Mutating a minibinder against a LOG family protein

The target is a LOG family protein from Chloroflexota.

Target sequence: MTRPLVIVFGGSRVYPGDDAYEEAYRLGALLARAGFTVGSGGYQGVMEAVSRGAREAGGHVVGYTCDIFEDVEPNPWLSEERRTRTLTERIERMAQEGDAFIALHGGIGTLAELTVVWNLLLLDHLGSKPFLLVGDEWLPLLETFREHTQMGSSAFQLVTPVATPEEAVAYLQARDLRPEEADA

Starting binder sequence: MDDEEARRRAAVVALIEEFEAAGDDDAESLTELVKRILPVAGSDDGFEFLFEAFKIAMRQRARERRRRRHLN

Computed backbone of the complex, before any changes:
């Protein structure tokens, strides 16, 4: 009945005309056309681009804003704002309410979100929700975690590198993100 | 939080601040940051420690942004 919610993480210093902006815009449009609700942190950069792409494609867009970002306006493309009081609440709500996660090009904030979601998947607090990393640029980061942590090989099966937004959406379309809701 | 954990968090916060001041936010730069953070964070619950340190750094950045708005 309800559309699956896909949470997109990405950098805030990404502007129209940048390749990263166009990638995020395209991802948002593809997700909306595939029947997904699109969620993000609700502010600028990738969050804006993916929101815009989804809205212009007719999709529903959710932003998880936070009270600590006083005087920062949410982007104008949100269909729905889910306000949070703390950074911890913001990340945890996105993790709990999201059915799948996608990380695009981003900075330290994206890395923080990636580490939280990955950890929650490791602890089996999120079940088998997909987490996709778009772009080859994430591969060296994954190798760094492999080299400098005691994470077993099963941990690296919880995140899925893909090359493009199209591959990410195809991956999600091939899965039943809400299997307990499926009827005969 | 004990004194050793507090020192590790402060070291991680300092690395994050140095990274943000440099202005580079590509994946290579992030990978180098993580290579510097993980040995300092320790081997146990590295994700948990790293997440707590990121929260501290992000709060400090939000406070700094508000402070700059009061300077002309």

None of these binders has been made or assayed; all structures and outcomes are predictions.

1. Thr31Asp, in helix 2 of the binder, is predicted to bind worse than the starting design, which remains the baseline. The threonine rests against target Pro140, whereas the aspartate variant cannot be placed reliably on the target. A plausible reason is the cost of stripping water from a charged group beside a nonpolar ring.

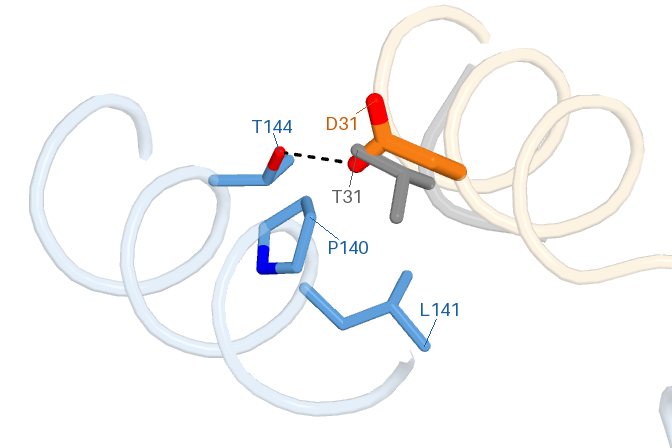
Thr31Asp near target Pro140, Leu141 and Thr144, with the old side chain in gray, the new in orange and target residues in blue. Here and below, any dashes link polar atoms that lie close in one sampled model; a bond that most other predictions lack is treated as absent in the text.

2. Leu71Ile, at the end of helix 3, leaves predicted binding about the same and is not kept. Neither side chain touches the target consistently. Binder Arg69 gains a salt bridge to target Asp71, without evident benefit.

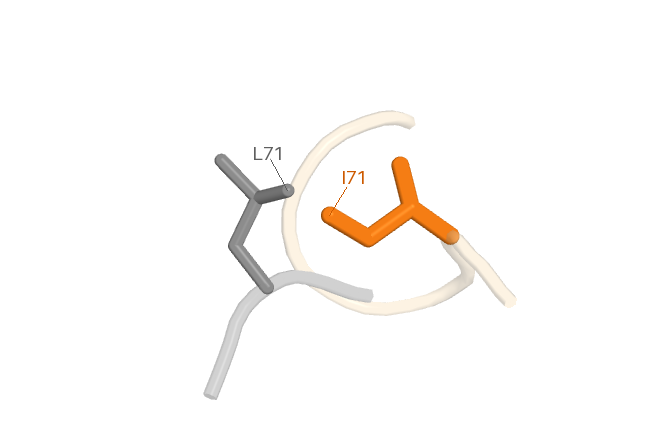
Leu71Ile, with the old binder overlaid on the new pose and no target residue near enough to draw.

3. The loop mutations Asp25Leu and Ser43Ile are together disfavored by the calculation and dropped. In the baseline, binder Asp25 grazes target Arg13, His105, Gly106 and Gly107, while binder Ser43 just reaches target Gln150. The variant has no dependable binding geometry. Losing a negative charge near the arginine may hurt, but this step cannot separate the two mutations.

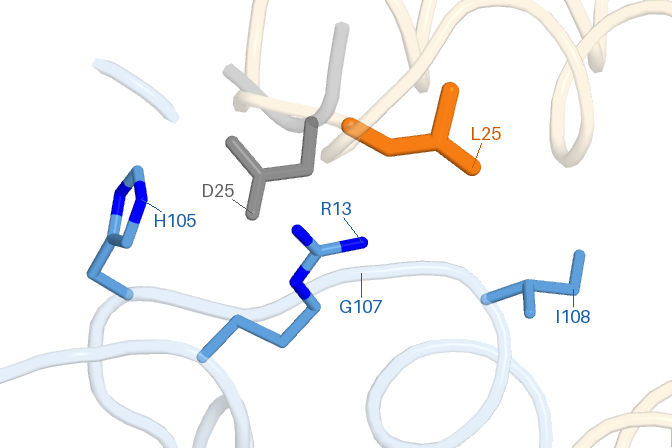
Asp25Leu with target Arg13, His105, Gly107 and Ile108.

4. Leu30Ile in helix 2 with Lys55Leu in helix 3 is predicted to bind about as well as the baseline, which stays. The isoleucine keeps the contact with target Gly107 and adds Leu111. Binder position 55 trades a hydrogen bond to target Thr88 for packing against Leu87. Binder Phe51 and Met58 also reach target Ala112 and Gly109, respectively. The extra packing may merely offset the lost bond.

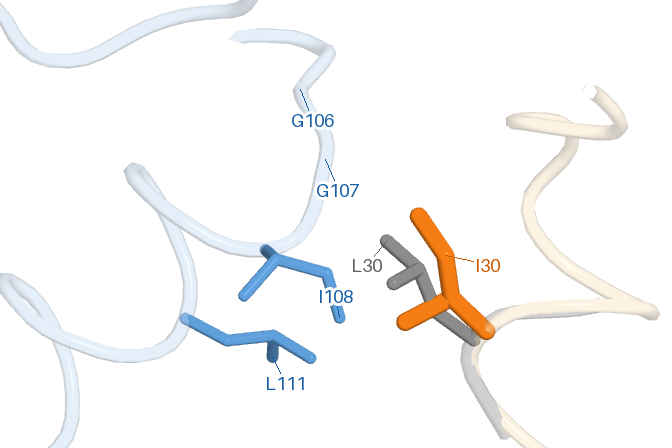
Leu30Ile with target Gly106, Gly107, Ile108 and Leu111.

5. The Phe19Leu variant, altered in helix 1, is expected to be a weaker binder and is set aside. The phenylalanine has no persistent target contact in the baseline, yet replacing it leaves the complex uncertain. Direct contacts do not explain this; the large ring might support the binder's own fold.

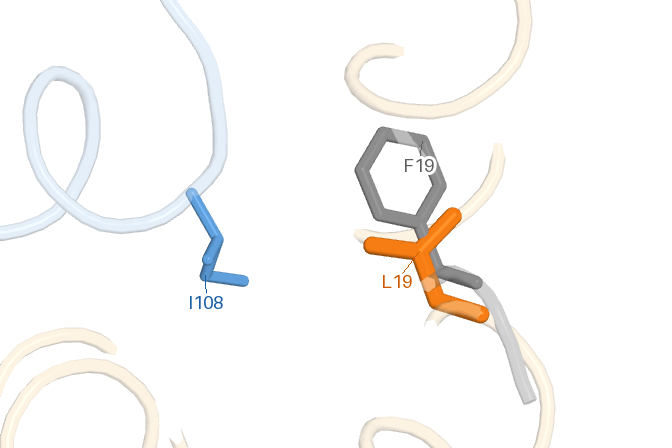
Phe19Leu with target Ile108.

6. Lys35Leu, in helix 2, is predicted to bind worse, so the baseline holds. The lysine lies against target Thr144, and with leucine no trustworthy pose emerges. Lysine combines a flexible hydrocarbon stem with a charged tip that can stay in water, which may suit this spot better than a branched, wholly nonpolar group.

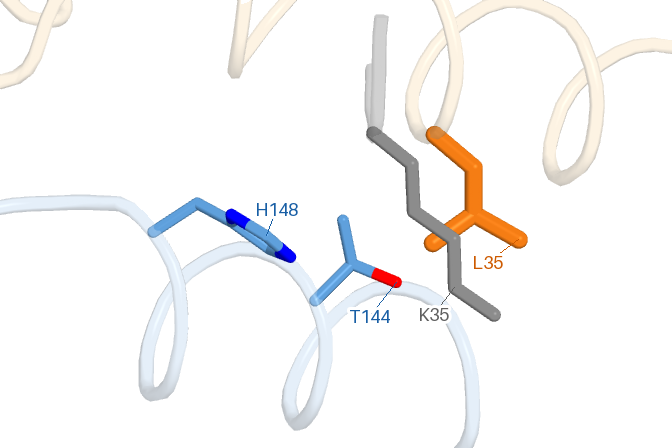
Lys35Leu with target Thr144 and His148.

7. Ser43Pro, in the loop before helix 3, and Met58Leu, within that helix, are jointly favored by the calculation and enter the baseline. Proline sits against target Gln150, which serine only brushed. Leucine keeps methionine's contact with target Leu87 and adds Gly109. Binder Phe19 now meets target Ile108, while binder Asp25 packs against target Gly107 and hydrogen-bonds to the Ile108 backbone. Binder Ile16 and Val34 lose target Ile108 and Leu111, respectively. A stiffer loop or a snugger leucine could explain the gain, but neither is isolated.

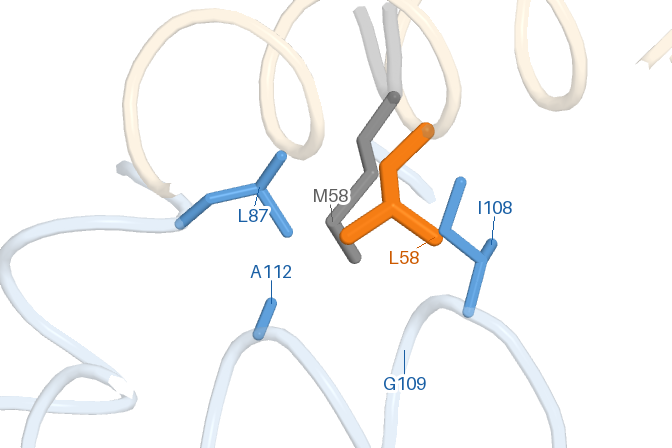
Met58Leu with target Leu87, Ile108, Gly109 and Ala112.

8. With Arg59Glu in helix 3 and Asn72Ser at the C-terminus, the design is expected to be a stronger binder and becomes the baseline. Binder position 59 shifts from a glancing contact with target Leu87 to one with Ile68, and the terminal residue stays unengaged. Target Ile108 gains packing from binder Ile16, Glu20 and Leu58 but loses its hydrogen bond to binder Asp25. Binder Arg65 lets go of target Val72. Since the mutated residues contribute so little contact, the benefit may be indirect.

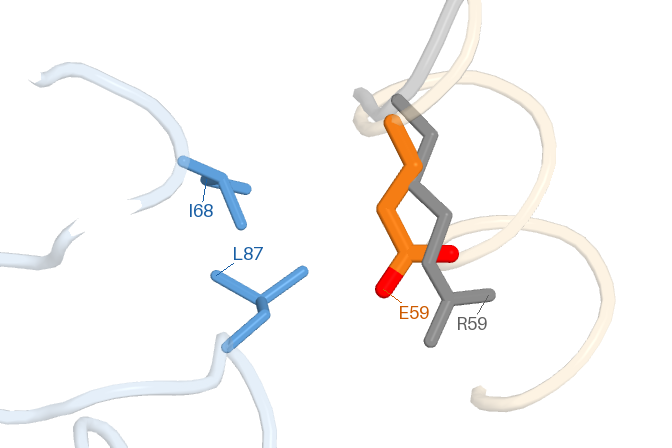
Arg59Glu with target Ile68 and Leu87.

9. Ala27Pro, early in helix 2, makes no appreciable difference to predicted binding and is not adopted. Proline retains alanine's contact with target Glu137 and adds His105. It is often tolerated in a helix's first turn, which may be why it does no harm.

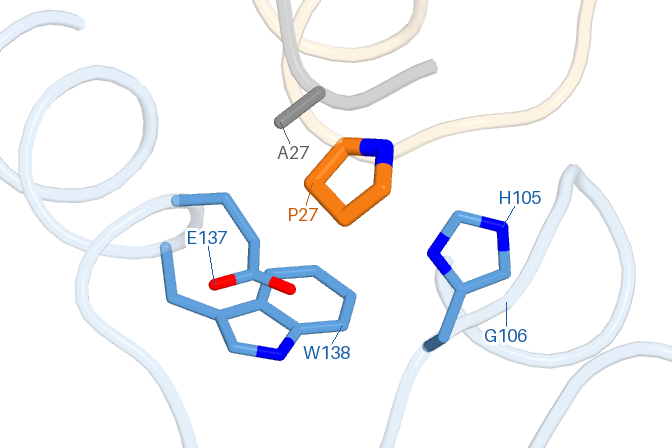
Ala27Pro with target His105, Gly106, Glu137 and Trp138.

10. Lys35Ser in helix 2 with Leu50Glu in helix 3 is predicted to bind far worse and is discarded. In the baseline, the lysine contacts target Thr144, and the leucine nestles against target Thr115 and Phe145. The variant cannot be positioned with confidence. Putting a carboxylate against a largely nonpolar patch is probably costly, although the loss of lysine, also unfavorable in step 6, may contribute.

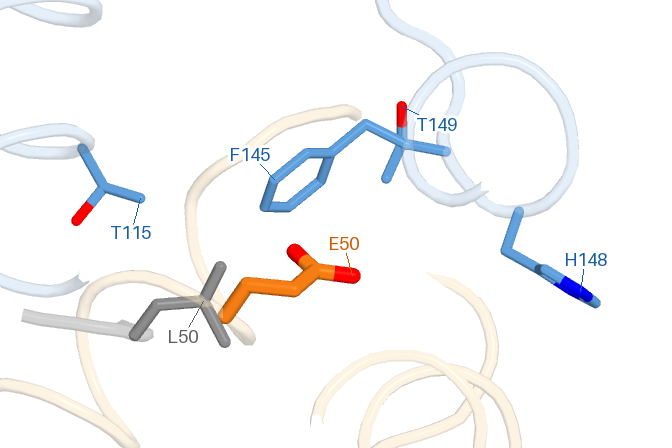
Leu50Glu with target Thr115, Phe145, His148 and Thr149.

11. Ala62Leu and Arg65Leu, both in helix 3, are strongly disfavored by the calculation as a pair, and neither is kept. Binder Leu62 adds target Ile68 to the alanine's contact with Phe69. Binder Arg65 packs against target Asp71 and forms a salt bridge with it, whereas its replacement makes no lasting contact. Elsewhere, binder Lys55 gains a hydrogen bond to target Thr88, while binder Phe51 and Leu58 lose target Ala112 and Ile108, respectively. The broken charge pair is a reasonable suspect, though crowding by the larger Leu62 is also possible.

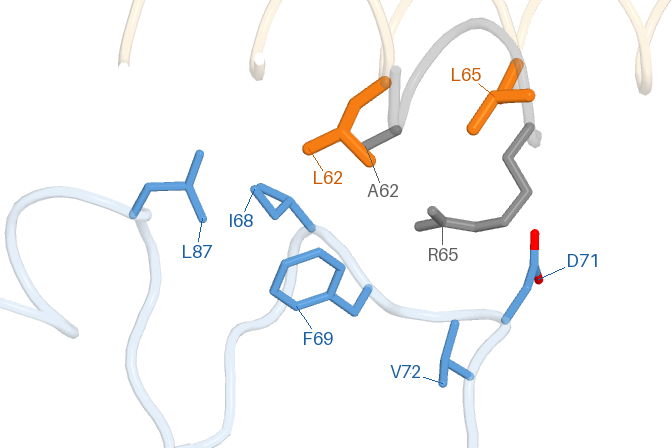
Ala62Leu and Arg65Leu with target Ile68, Phe69, Asp71, Val72 and Leu87.

12. Gly23Asp, in the loop after helix 1, is essentially neutral in the calculation, leaving the baseline unchanged. Glycine has no stable target contact, and aspartate only skims target Arg13. The opposite charges may meet too loosely to matter.

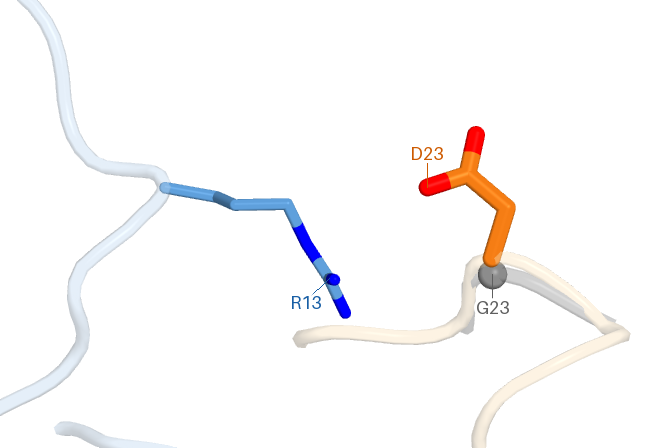
Gly23Asp with target Arg13.

13. Pro39Val, in helix 2, is predicted to bind better and is carried forward. Valine packs against target His148, which proline scarcely reached. Binder Lys35 also meets that histidine, binder Pro43 forms a backbone-to-backbone hydrogen bond with target Gln150, and binder Ala57 reaches target Ile108. Binder Ile16 and Glu20 lose that isoleucine, and binder Ala27 loses target Glu137. This single mutation earns the credit, perhaps because valine adds nonpolar contact and restores the backbone NH that proline lacks.

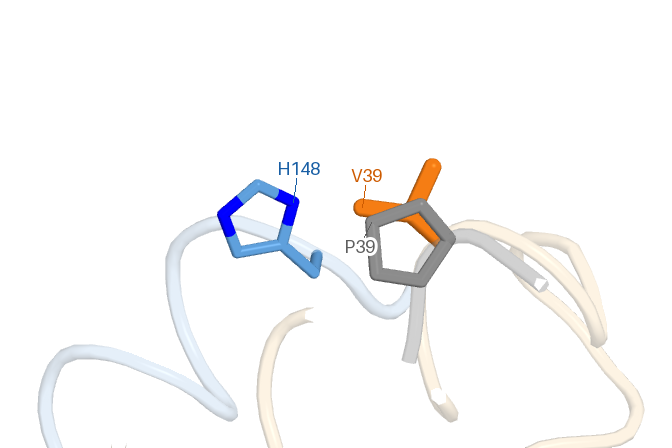
Pro39Val with target His148.

14. Phe51Met with Leu71Ile, both in helix 3, is expected to give a weaker binder, and the baseline stands. The phenylalanine spans target Thr88, Ile91, Ala112 and Val116; methionine keeps only Val116 and turns toward Thr115 and Asn119. Binder position 71 remains unengaged. Binder Ala57 and Leu58 lose target Ile108, while binder Glu20, Ala27 and Thr31 gain target Ile108, Glu137 and Leu141, respectively. Because Leu71Ile alone is neutral on the earlier baseline of step 2, losing the broad, rigid ring is the likelier cause.

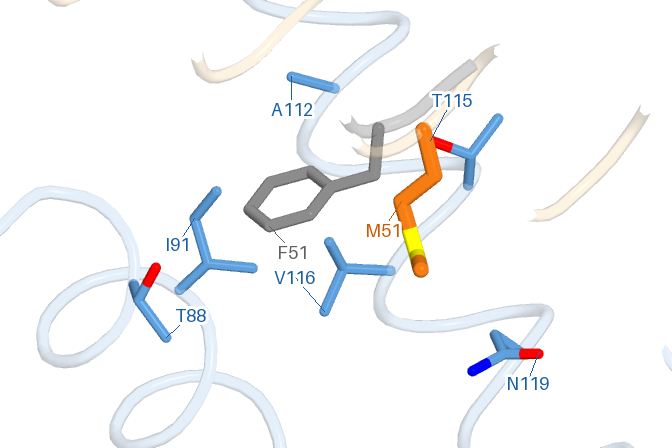
Phe51Met with target Thr88, Ile91, Ala112, Thr115, Val116 and Asn119.

15. Phe47Trp with Glu59Met, both in helix 3, is predicted to bind far worse and is not retained. Tryptophan keeps the phenylalanine's contacts with target Thr115, Trp118, Asn119, Phe145 and Met151 and adds Leu122. Methionine lies against target Ile68, whereas glutamate grazes Leu87 in this baseline. Binder Leu30 gains target Ile108, but binder Leu38 loses target Thr144 and binder Phe51 loses target Thr88 and Ala112. The bulkier ring may disturb neighboring packing, though removing the glutamate could matter too.

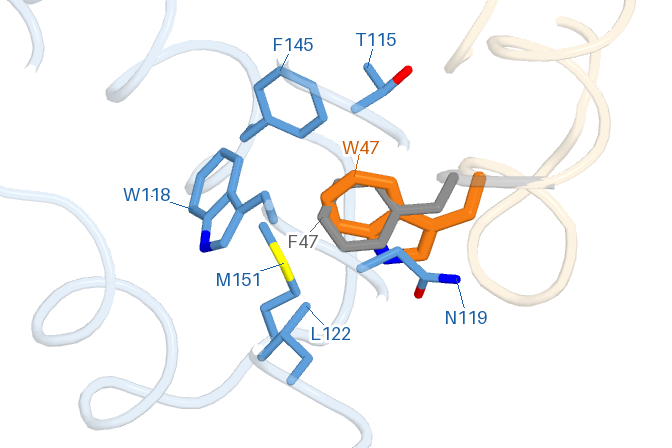
Phe47Trp with target Thr115, Trp118, Asn119, Leu122, Phe145 and Met151.

The best design overall is the baseline from step 13. It carries Pro39Val, Ser43Pro, Met58Leu, Arg59Glu and Asn72Ser and is predicted to bind far better than the start.

Final binder sequence: MDDEEARRRAAVVALIEEFEAAGDDDAESLTELVKRILVVAGPDDGFEFLFEAFKIALEQRARERRRRRHLS

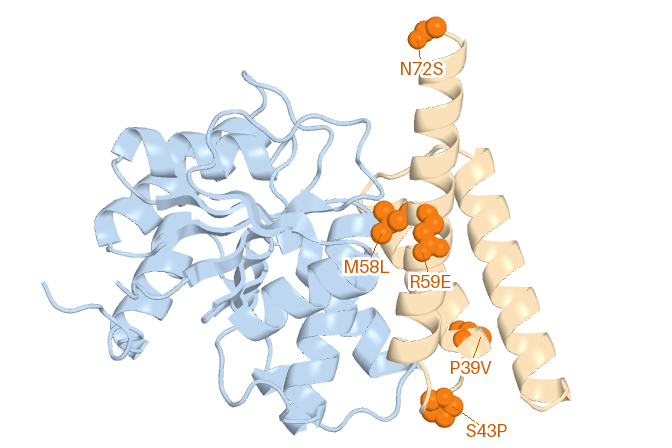
The final complex, with the target in pale blue, the binder in pale orange and side chains that differ from the start as orange spheres.

Against this target, the predictions favor a nonpolar face with polar contacts at its edges. Binder Phe47, Leu50, Phe51, Phe54 and Leu58 in helix 3 cover a surface that includes target Leu87, Ile108, Ala112, Thr115 and Phe145. In helix 2, binder Leu30, Val34 and Leu38 extend the packing to target Leu111, Leu141 and His148. Valine at binder position 39 is the only individually isolated improvement; Pro43 with Leu58, and Glu59 with Ser72, are favored as pairs.

At the edges, the best model pairs binder Asp25 with target Arg13, and binder Arg65 and Arg69 with target Asp71, while binder Arg66 hydrogen-bonds to the backbone of target Ile68. The predictions favor keeping these partners, along with binder Phe19, Thr31 and Lys35. They argue against aspartate at binder position 31 and, less certainly because the mutations come in pairs, against glutamate at 50, methionine at 51, tryptophan at 47 and leucine at 25 or 65. Extra contacts alone do not ensure better predicted binding, especially when existing packing or a salt bridge is given up.